# A nanobody against a PPC domain-containing protein

A glutamate sits on a helix between two phenylalanines, placing a negative charge in otherwise oily surroundings. It marks the binding site on the target, a PPC domain-containing protein from Bdellovibrionota.

Target sequence: MMQVQKGEKGWSVRLDIDEPLFGSLEKIAFENNWKSGFIWGLGALKNCELGFYHLHQKTYDRKMFKDEAELLALTGNLAMLEGKPFFHLHAVLGGSDFKCFGGHLFMADVAVTCELFFSEQNIPASRVDNPIIGLKHLDFCGIK

Starting nanobody: EVQLVESGGGLVQAGGSLRLSCVASGITDDLLRMAWYRQPPGNERDWVATIENKSPVYADSVKGRFTVSRDNAKNTLYLQMNSLEPEDTATYYCWDNQQGIWGQGTLVTVSS

Folding the sequences together gives this model.
């Protein structure tokens, strides 16, 4: 069972084996009214879908990595997309051969444990379309 | 272009059940992180459940009563709602987290 604790400098989170990464973070964000901020962590993941964005084509290559991997670094942010919490996460993973791989993270399950820290921001942030790059980028002007 | 269409709403007595469907059309691959939200009359949309990689997470208010599932062959997300209470009355929407797209909604009314 996941554990969430607010501290003086932010929130500590432990996700447990087999918990879905994004679904768990979305539940936590909804229950604790997280609107914007930064998130970091480490642990172990499985069933990771990673992406690489090709700017010219404006598309992702996606790849599923089913096997357990060390989560060496998870970094990302939270902003609002159409009024909902949206986590933009990247991961560096290590395989059992000790080689690293990573990318944009689309989904994952916790393989052993996942230990995260979330730092709330004082500024509103949202995701809005940027047609030049074909992605929804962070925007700090549009939240009222 | 991805589009989401919900169906299966209606009027039901307290204690009853309904099954909602959300059909996704447009693109192939998927599988997306999908969610159900609901908007009670006069209120904001509240999160109900998310499904990621076949692993669902539920709001505490519906856990044990609602079940989310997905049929990838039909590109359809389901919400099975059991033991319905009047407080479950809302318009139910499906949401695609990756595309940032809502469906049009399906109304569920639970009478006393």
């Amino acid at each position: 069972m996941m554990q969430v604790q607010k501290g003086e400098k932010g929130w500590s989170v432990r996700l447990d084996i087999d918990e879905p990464l994004f679904g768990s973070l979305e539940k936590i964000a909804f229950e604790n009214n997280w609107k914007s901020g930064f998130i970091w962590g480490l642990g172990a993941l499985k069933n990771c879908e990673l992406g690489f964005y090709h700017l010219h084509q404006k598309t992702y290559d996606r790849k599923m990595f089913k096997d357990e991997a060390e989560l060496l670094a998870l970094t990302g942010n939270l902003a609002m997309l159409e009024g909902k919490p949206f986590f933009h996460l990247h991961a560096v993973l290590g395989g059992s051969d000790f080689k690293c791989f990573g990318g944009h993270l689309f989904m994952a399950d916790v393989a052993v444990t996942c230990e995260l820290f979330f730092s709330e921001q004082n500024i509103p942030a949202s995701r809005v379309d940027n047609p030049i790059i074909g992605l929804k980028h962070l925007d700090f002007c549009g939240i009222k | 272009e991805v589009q989401l269409v919900e169906s299966g709403g209606g009027l039901v007595q307290a204690g009853g059940s309904l099954r909602l469907s959300c059909v996704a059309s447009g693109i192939t691959d998927d599988l997306l992180r999908m969610a159900w939200y609901r908007q009670p009359p006069g209120n904001e949309r509240d999160w109900v459940a998310t499904i990621e990689n076949k692993s669902p997470v539920y709001a505490d208010s519906v856990k044990g009563r609602f079940t989310v599932s997905r049929d990838n062959a039909k590109n359809t997300l389901y919400l099975q709602m059991n033991s319905l209470e009047p407080e479950d009355t809302a318009t139910y929407y499906c949401w695609d987290n990756q595309q940032g797209i809502w469906g049009q909604g399906t109304l569920v009314t639970v009478s006393s």

All structures and outcomes here are computed predictions, not measurements. Mutations are always in the binder, and numbering runs sequentially along each chain, without an antibody scheme.

## Mutant 1

Compared with the starting design, does changing alanine 59 to asparagine and glycine 100 to glutamine improve binding?

Prediction: Yes, modelled binding improves. Both original residues only graze the target. Now Asn59 in CDR2 rests against target Phe30, and Gln100 in CDR3 against target Phe86. The added reach may outweigh a lost hydrogen bond from binder Asn97 to target Glu26. This mutant becomes the running best.

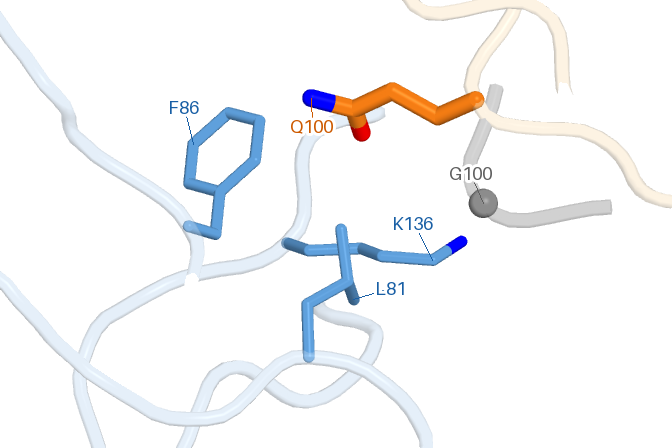
Glycine 100 to glutamine near target Leu81, Phe86 and Lys136, with the old residue gray, the new orange and the target blue. Each close-up shows one of several predicted models, with close polar atoms joined by dashes; the text follows the consensus of the predictions, so the two can differ.

## Mutant 2

Is complex formation favoured or disfavoured by leucine 32 to tyrosine and arginine 33 to lysine?

Prediction: Strongly disfavoured. In CDR1, Lys33 keeps the salt bridge to target Glu26 but loses arginine's hydrogen bond to the backbone of target Phe106. Tyr32 only brushes target Met107, against which leucine packs. Poorer packing may contribute, but the two effects cannot be separated.

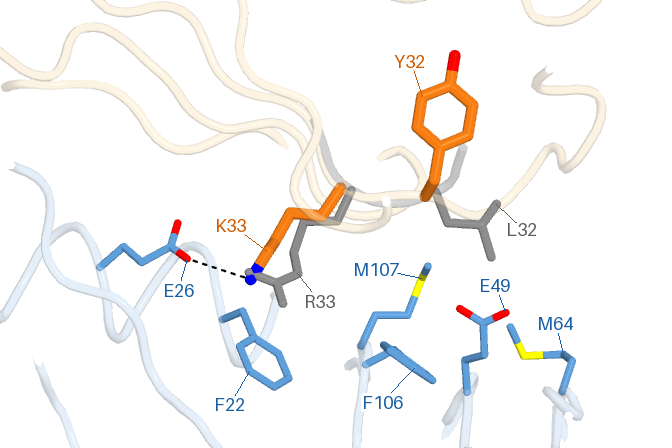
Leucine 32 to tyrosine and arginine 33 to lysine, near target Phe22, Glu26, Phe106 and Met107.

## Mutant 3

Would you expect aspartate 30 to arginine and asparagine 53 to glycine to loosen the binder's hold?

Prediction: No, the predicted hold tightens. Binder Asp30 has no steady partner, whereas Arg30 forms a salt bridge with target Glu49 and a backbone hydrogen bond to target Arg62. Binder Asp29 and Leu32 also engage that arginine, Asp29 through a salt bridge that may offset the repulsion between the two arginines. In CDR2, Gly53 gives up most contact with target Met107. Both mutations join the running best.

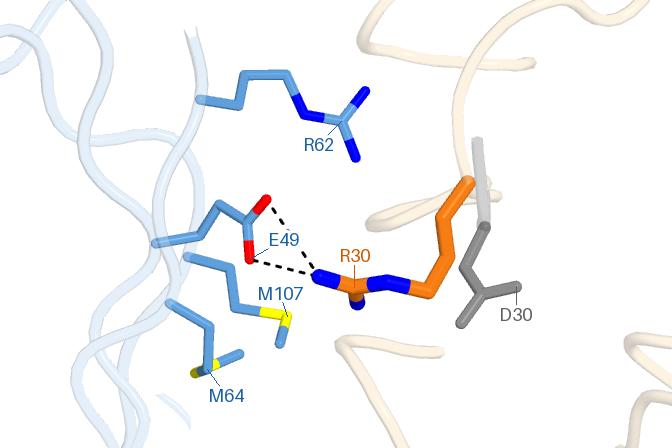
Aspartate 30 to arginine, near target Glu49 and Arg62.

## Mutant 4

What would you expect from tyrosine 58 to aspartate and glutamine 100 to tyrosine?

Prediction: Expect weaker binding. Binder position 58 keeps its backbone hydrogen bond to target Lys27. Gln100 lies against target Leu81 and Lys136 in the running best, and tyrosine adds target Phe86. However, binder Asp29 and Arg30 lose their bonds to target Arg62, which may cost more than the ring gains.

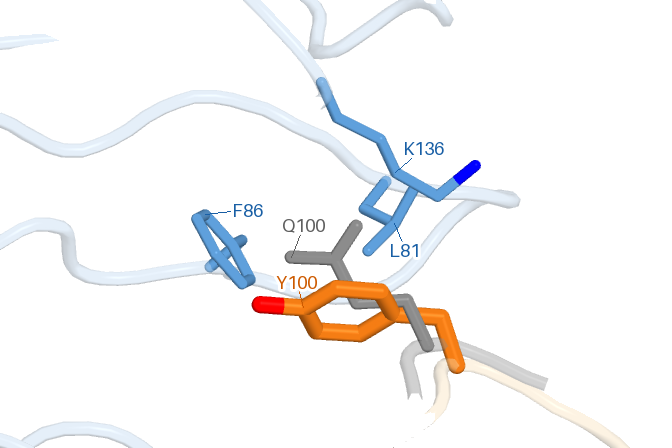
Glutamine 100 to tyrosine, near target Leu81, Phe86 and Lys136.

## Mutant 5

Are asparagine 97 to isoleucine and glutamine 98 to tryptophan together enhancing, neutral or detrimental?

Prediction: Detrimental to computed affinity. Both original CDR3 residues make only glancing contact. Ile97 remains peripheral, while Trp98 settles against target Tyr60 and Phe106. Binder Asp29 and Arg30 again release target Arg62, and the aromatic packing apparently does not compensate.

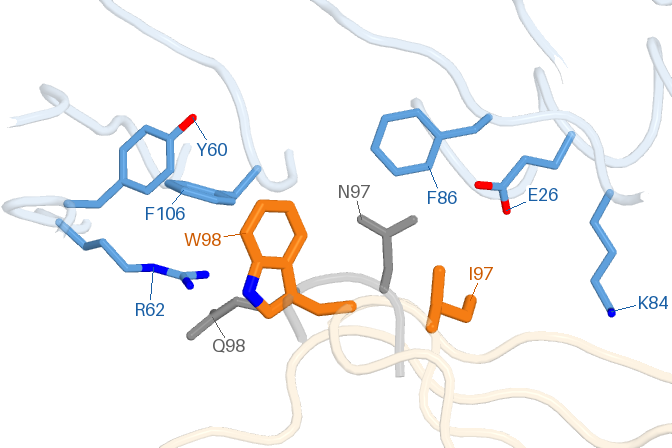
Asparagine 97 to isoleucine and glutamine 98 to tryptophan, near target Glu26, Tyr60 and Phe106.

## Mutant 6

Compared with the running best, do leucine 32 to arginine and threonine 50 to lysine improve binding?

Prediction: No, predicted binding declines sharply. Binder Leu32 normally nestles among target Glu49, Arg62, Phe106 and Met107, while Thr50 in CDR2 hydrogen-bonds to target Glu26. Long, charged replacements may not fit, but the mutant cannot be placed reliably, so its contacts are unknown.

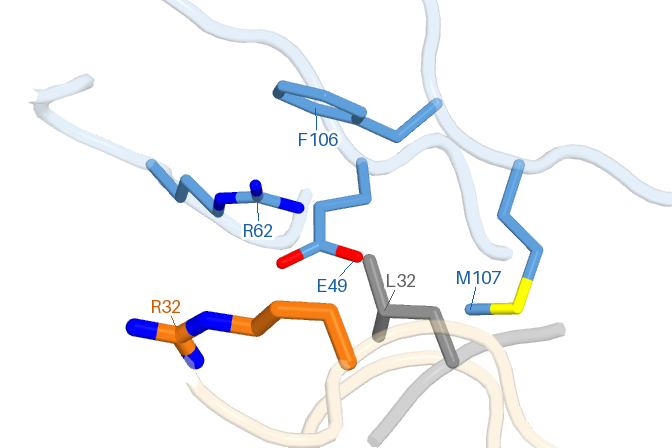
Leucine 32 to arginine, with target Glu49, Arg62, Phe106 and Met107.

## Mutant 7

Do arginine 30 to tyrosine and asparagine 59 to arginine favour or disfavour the complex?

Prediction: Neither; formation is about the same. Neither new residue finds a steady partner, and the salt bridges to target Glu49 and Arg62 disappear, as does binder position 59's contact with target Phe30. The contacts do not explain why this costs so little. The running best stays.

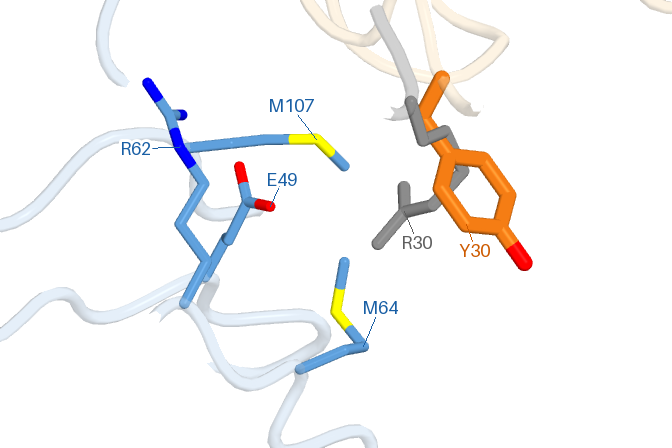
Arginine 30 to tyrosine, with target Glu49 and Arg62.

## Mutant 8

Would glutamate 52 to isoleucine and valine 57 to threonine loosen the hold?

Prediction: Yes, the modelled hold loosens greatly, and no dependable arrangement emerges. Glu52 in CDR2 hydrogen-bonds to the backbone of target Leu21, Phe22, Gly23 and Ala108. A carboxylate suits the exposed amide groups at the start of a helix, and isoleucine's side chain cannot accept such bonds. Threonine also adds polarity where binder Val57 lies against target Pro20, Gly23 and Lys27.

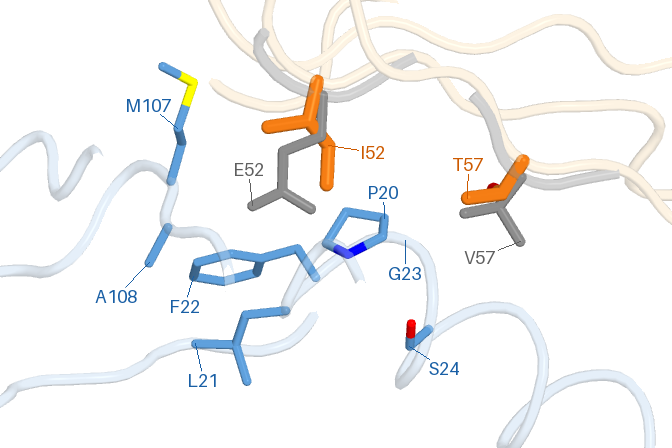
Glutamate 52 to isoleucine and valine 57 to threonine, laid onto the earlier pose beside target Pro20, Phe22 and Gly23.

## Mutant 9

What should follow from arginine 30 to glutamine and tryptophan 95 to glutamate?

Prediction: Expect weaker binding. Glu95 in CDR3 gains a salt bridge with target Lys84 but loses tryptophan's contact with target Leu81. Binder Gln30 has no steady partner, and binder Leu32 leaves target Arg62 and Phe106. The new charge pair seems too little to repay these losses.

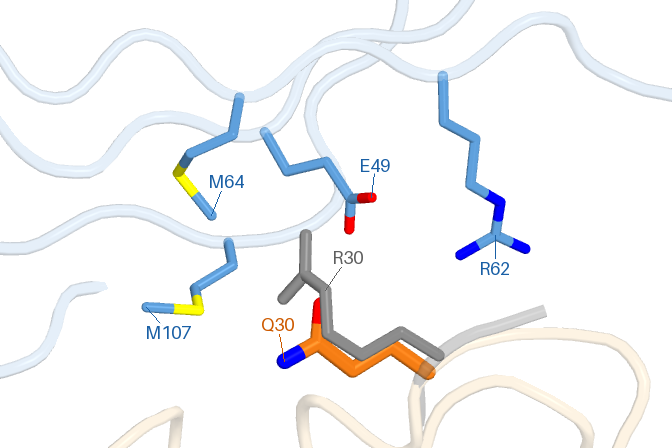
Arginine 30 to glutamine, with target Glu49 and Arg62.

## Mutant 10

How would you classify glutamate 52 to aspartate with valine 57 to serine: enhancing, neutral or detrimental?

Prediction: Strongly detrimental to computed affinity. The binder's placement becomes uncertain. Aspartate keeps the charge but may be too short to make all of glutamate's backbone bonds, and serine offers less nonpolar surface to target Pro20.

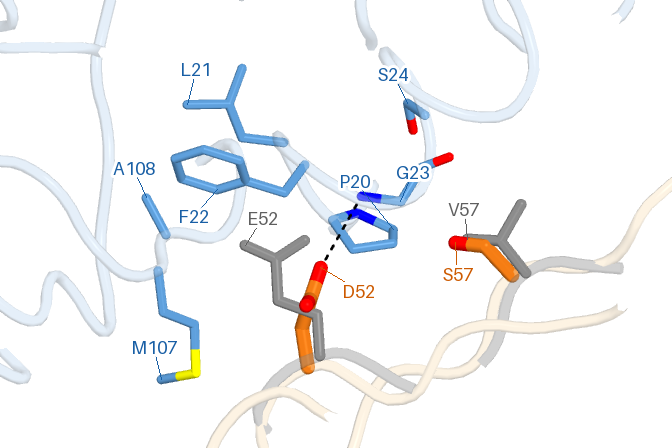
Glutamate 52 to aspartate and valine 57 to serine, with target Pro20, Phe22 and Gly23.

## Mutant 11

Does binding improve over the running best with glutamate 52 to aspartate and valine 57 to asparagine?

Prediction: No, modelled binding falls steeply, again without a trustworthy structure. A larger polar residue at binder position 57 brings no rescue. The shortened acid, the missing valine or both could be responsible.

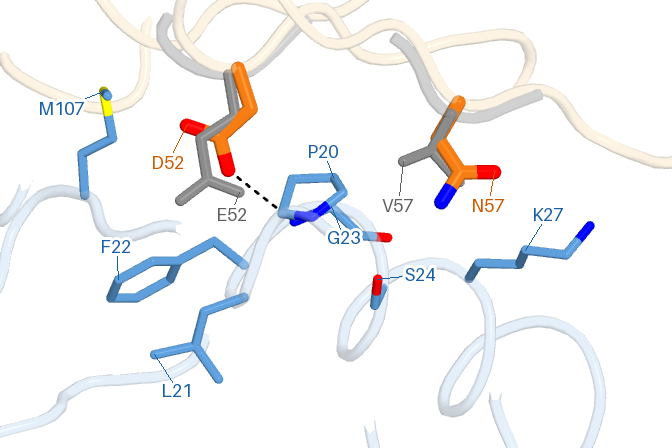
Glutamate 52 to aspartate and valine 57 to asparagine, with target Pro20, Gly23 and Lys27.

## Mutant 12

Is the complex favoured or disfavoured by glutamate 52 to methionine and glycine 53 to aspartate?

Prediction: Heavily disfavoured, with no reliable placement. Methionine has the length but lacks the carboxylate that engages the target backbone. Aspartate may add to the cost by bringing a charge near target Met107, which glycine only skims.

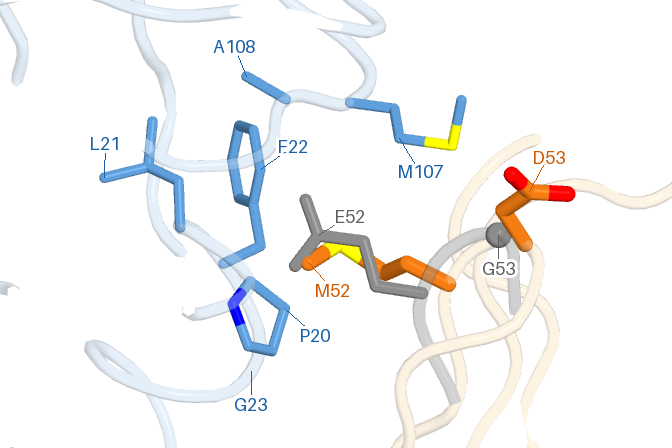
Glutamate 52 to methionine and glycine 53 to aspartate, with target Phe22, Met107 and Ala108.

## Mutant 13

Would you expect glutamate 52 to aspartate and glutamine 100 to glutamate to loosen the hold?

Prediction: Yes, the predicted hold is far looser. Binder Asp52 still bonds to the backbone of target Phe22 and Gly23, but loses target Leu21, Met107 and Ala108, suggesting that length matters. Binder Glu100 gains a salt bridge with target Lys136, while binder Arg30 loses its bridge to target Glu49.

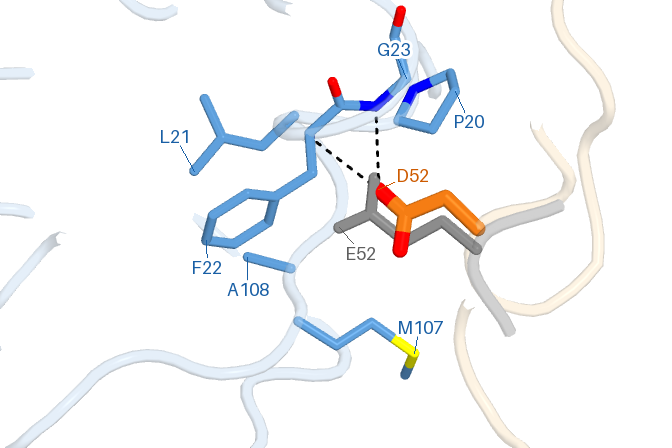
Glutamate 52 to aspartate, near target Leu21, Phe22, Gly23 and Ala108.

## Mutant 14

What would you expect from asparagine 59 to valine and glutamine 100 to histidine?

Prediction: Expect weaker binding. Binder Val59 still meets target Phe30, and binder His100 adds target Phe86 to glutamine's contacts. Nothing local explains the decline, which may instead reflect binder Asp29 and Arg30 losing their bonds to target Arg62.

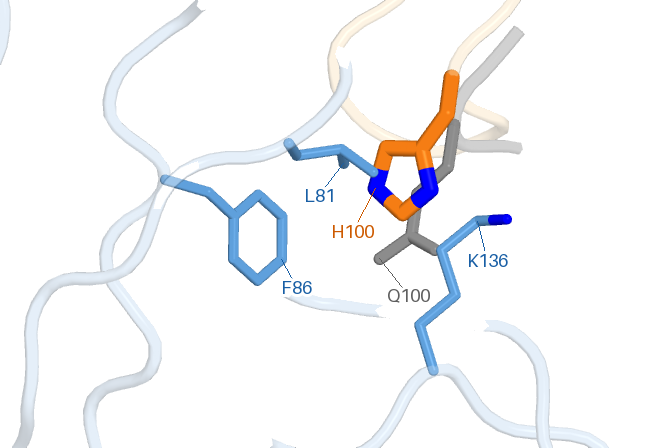
Glutamine 100 to histidine, near target Leu81, Phe86 and Lys136.

## Mutant 15

Is aspartate 29 to tyrosine with tyrosine 58 to leucine enhancing, neutral or detrimental?

Prediction: Detrimental to modelled affinity. Binder Leu58 retains the backbone hydrogen bond to target Lys27. Binder Tyr29 cannot replace aspartate's salt bridge with target Arg62, and its CDR1 neighbours also disengage from that arginine, a plausible source of the loss.

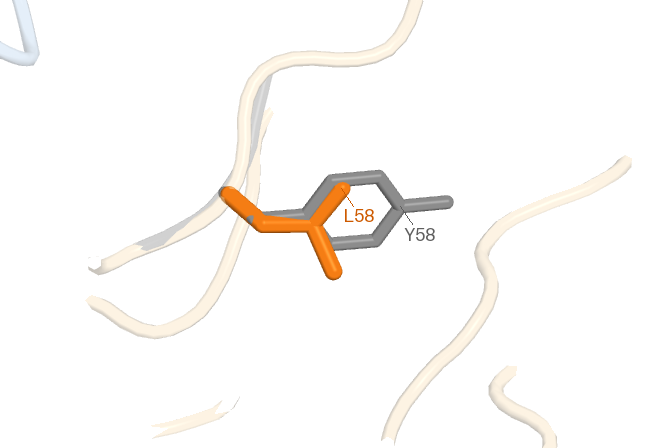
Tyrosine 58 to leucine, with no target residue close enough to be drawn.

## Mutant 16

Compared with the running best, do arginine 33 to valine and asparagine 59 to alanine improve binding?

Prediction: Yes, predicted binding improves. Binder Val33 gives up the salt bridge to target Glu26 and the bond to target Phe106, and sits against target Phe22 and Met107. Target Glu26 gains a hydrogen bond from framework Tyr37 and contact with framework Trp47, so the smaller valine may let the surfaces close together. Binder Ala59, the starting residue, leaves target Phe30. Both mutations are kept.

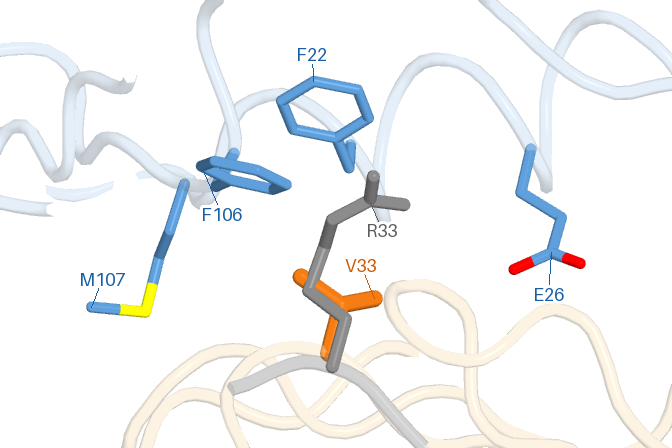
Arginine 33 to valine, near target Phe22, Glu26, Phe106 and Met107.

## What the target wants

Mutant 16 is the best design, predicted to bind far better than the start. It carries aspartate 30 to arginine, arginine 33 to valine, asparagine 53 to glycine and glycine 100 to glutamine.

Final sequence: EVQLVESGGGLVQAGGSLRLSCVASGITDRLLVMAWYRQPPGNERDWVATIEGKSPVYADSVKGRFTVSRDNAKNTLYLQMNSLEPEDTATYYCWDNQQQIWGQGTLVTVSS

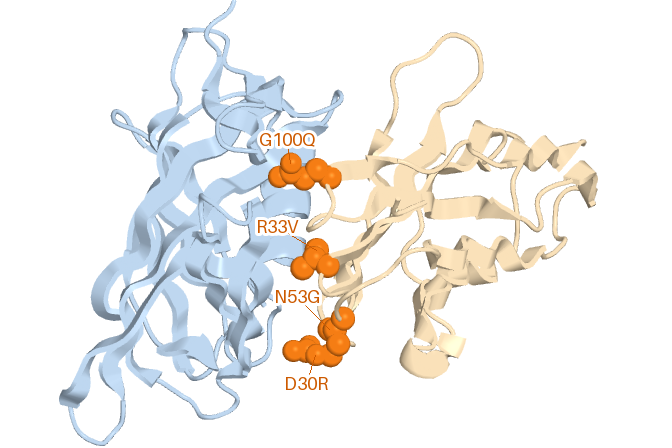
The final complex, with the target pale blue, the binder pale orange and side chains that differ from the start as orange spheres.

Because the mutations come in pairs, preferences at single positions are inferences. The predictions most consistently favour binder Glu52 at the start of the target helix, with nonpolar Val57 alongside. In CDR1 they favour compact hydrophobic residues at 32 and 33 against target Met107, and an acid at 29 facing target Arg62. Binder Arg30 pairs with target Glu49 but appears replaceable.

Target Glu26 seems to need no salt bridge when binder Tyr37 and Thr50 supply hydroxyl groups. Binder Trp95 and Gln100 cover the patch around target Leu81.

The predictions argue against shortening or neutralising binder Glu52, placing long positive side chains at both 32 and 50, and adding CDR3 rings at the expense of CDR1's bonds to target Arg62.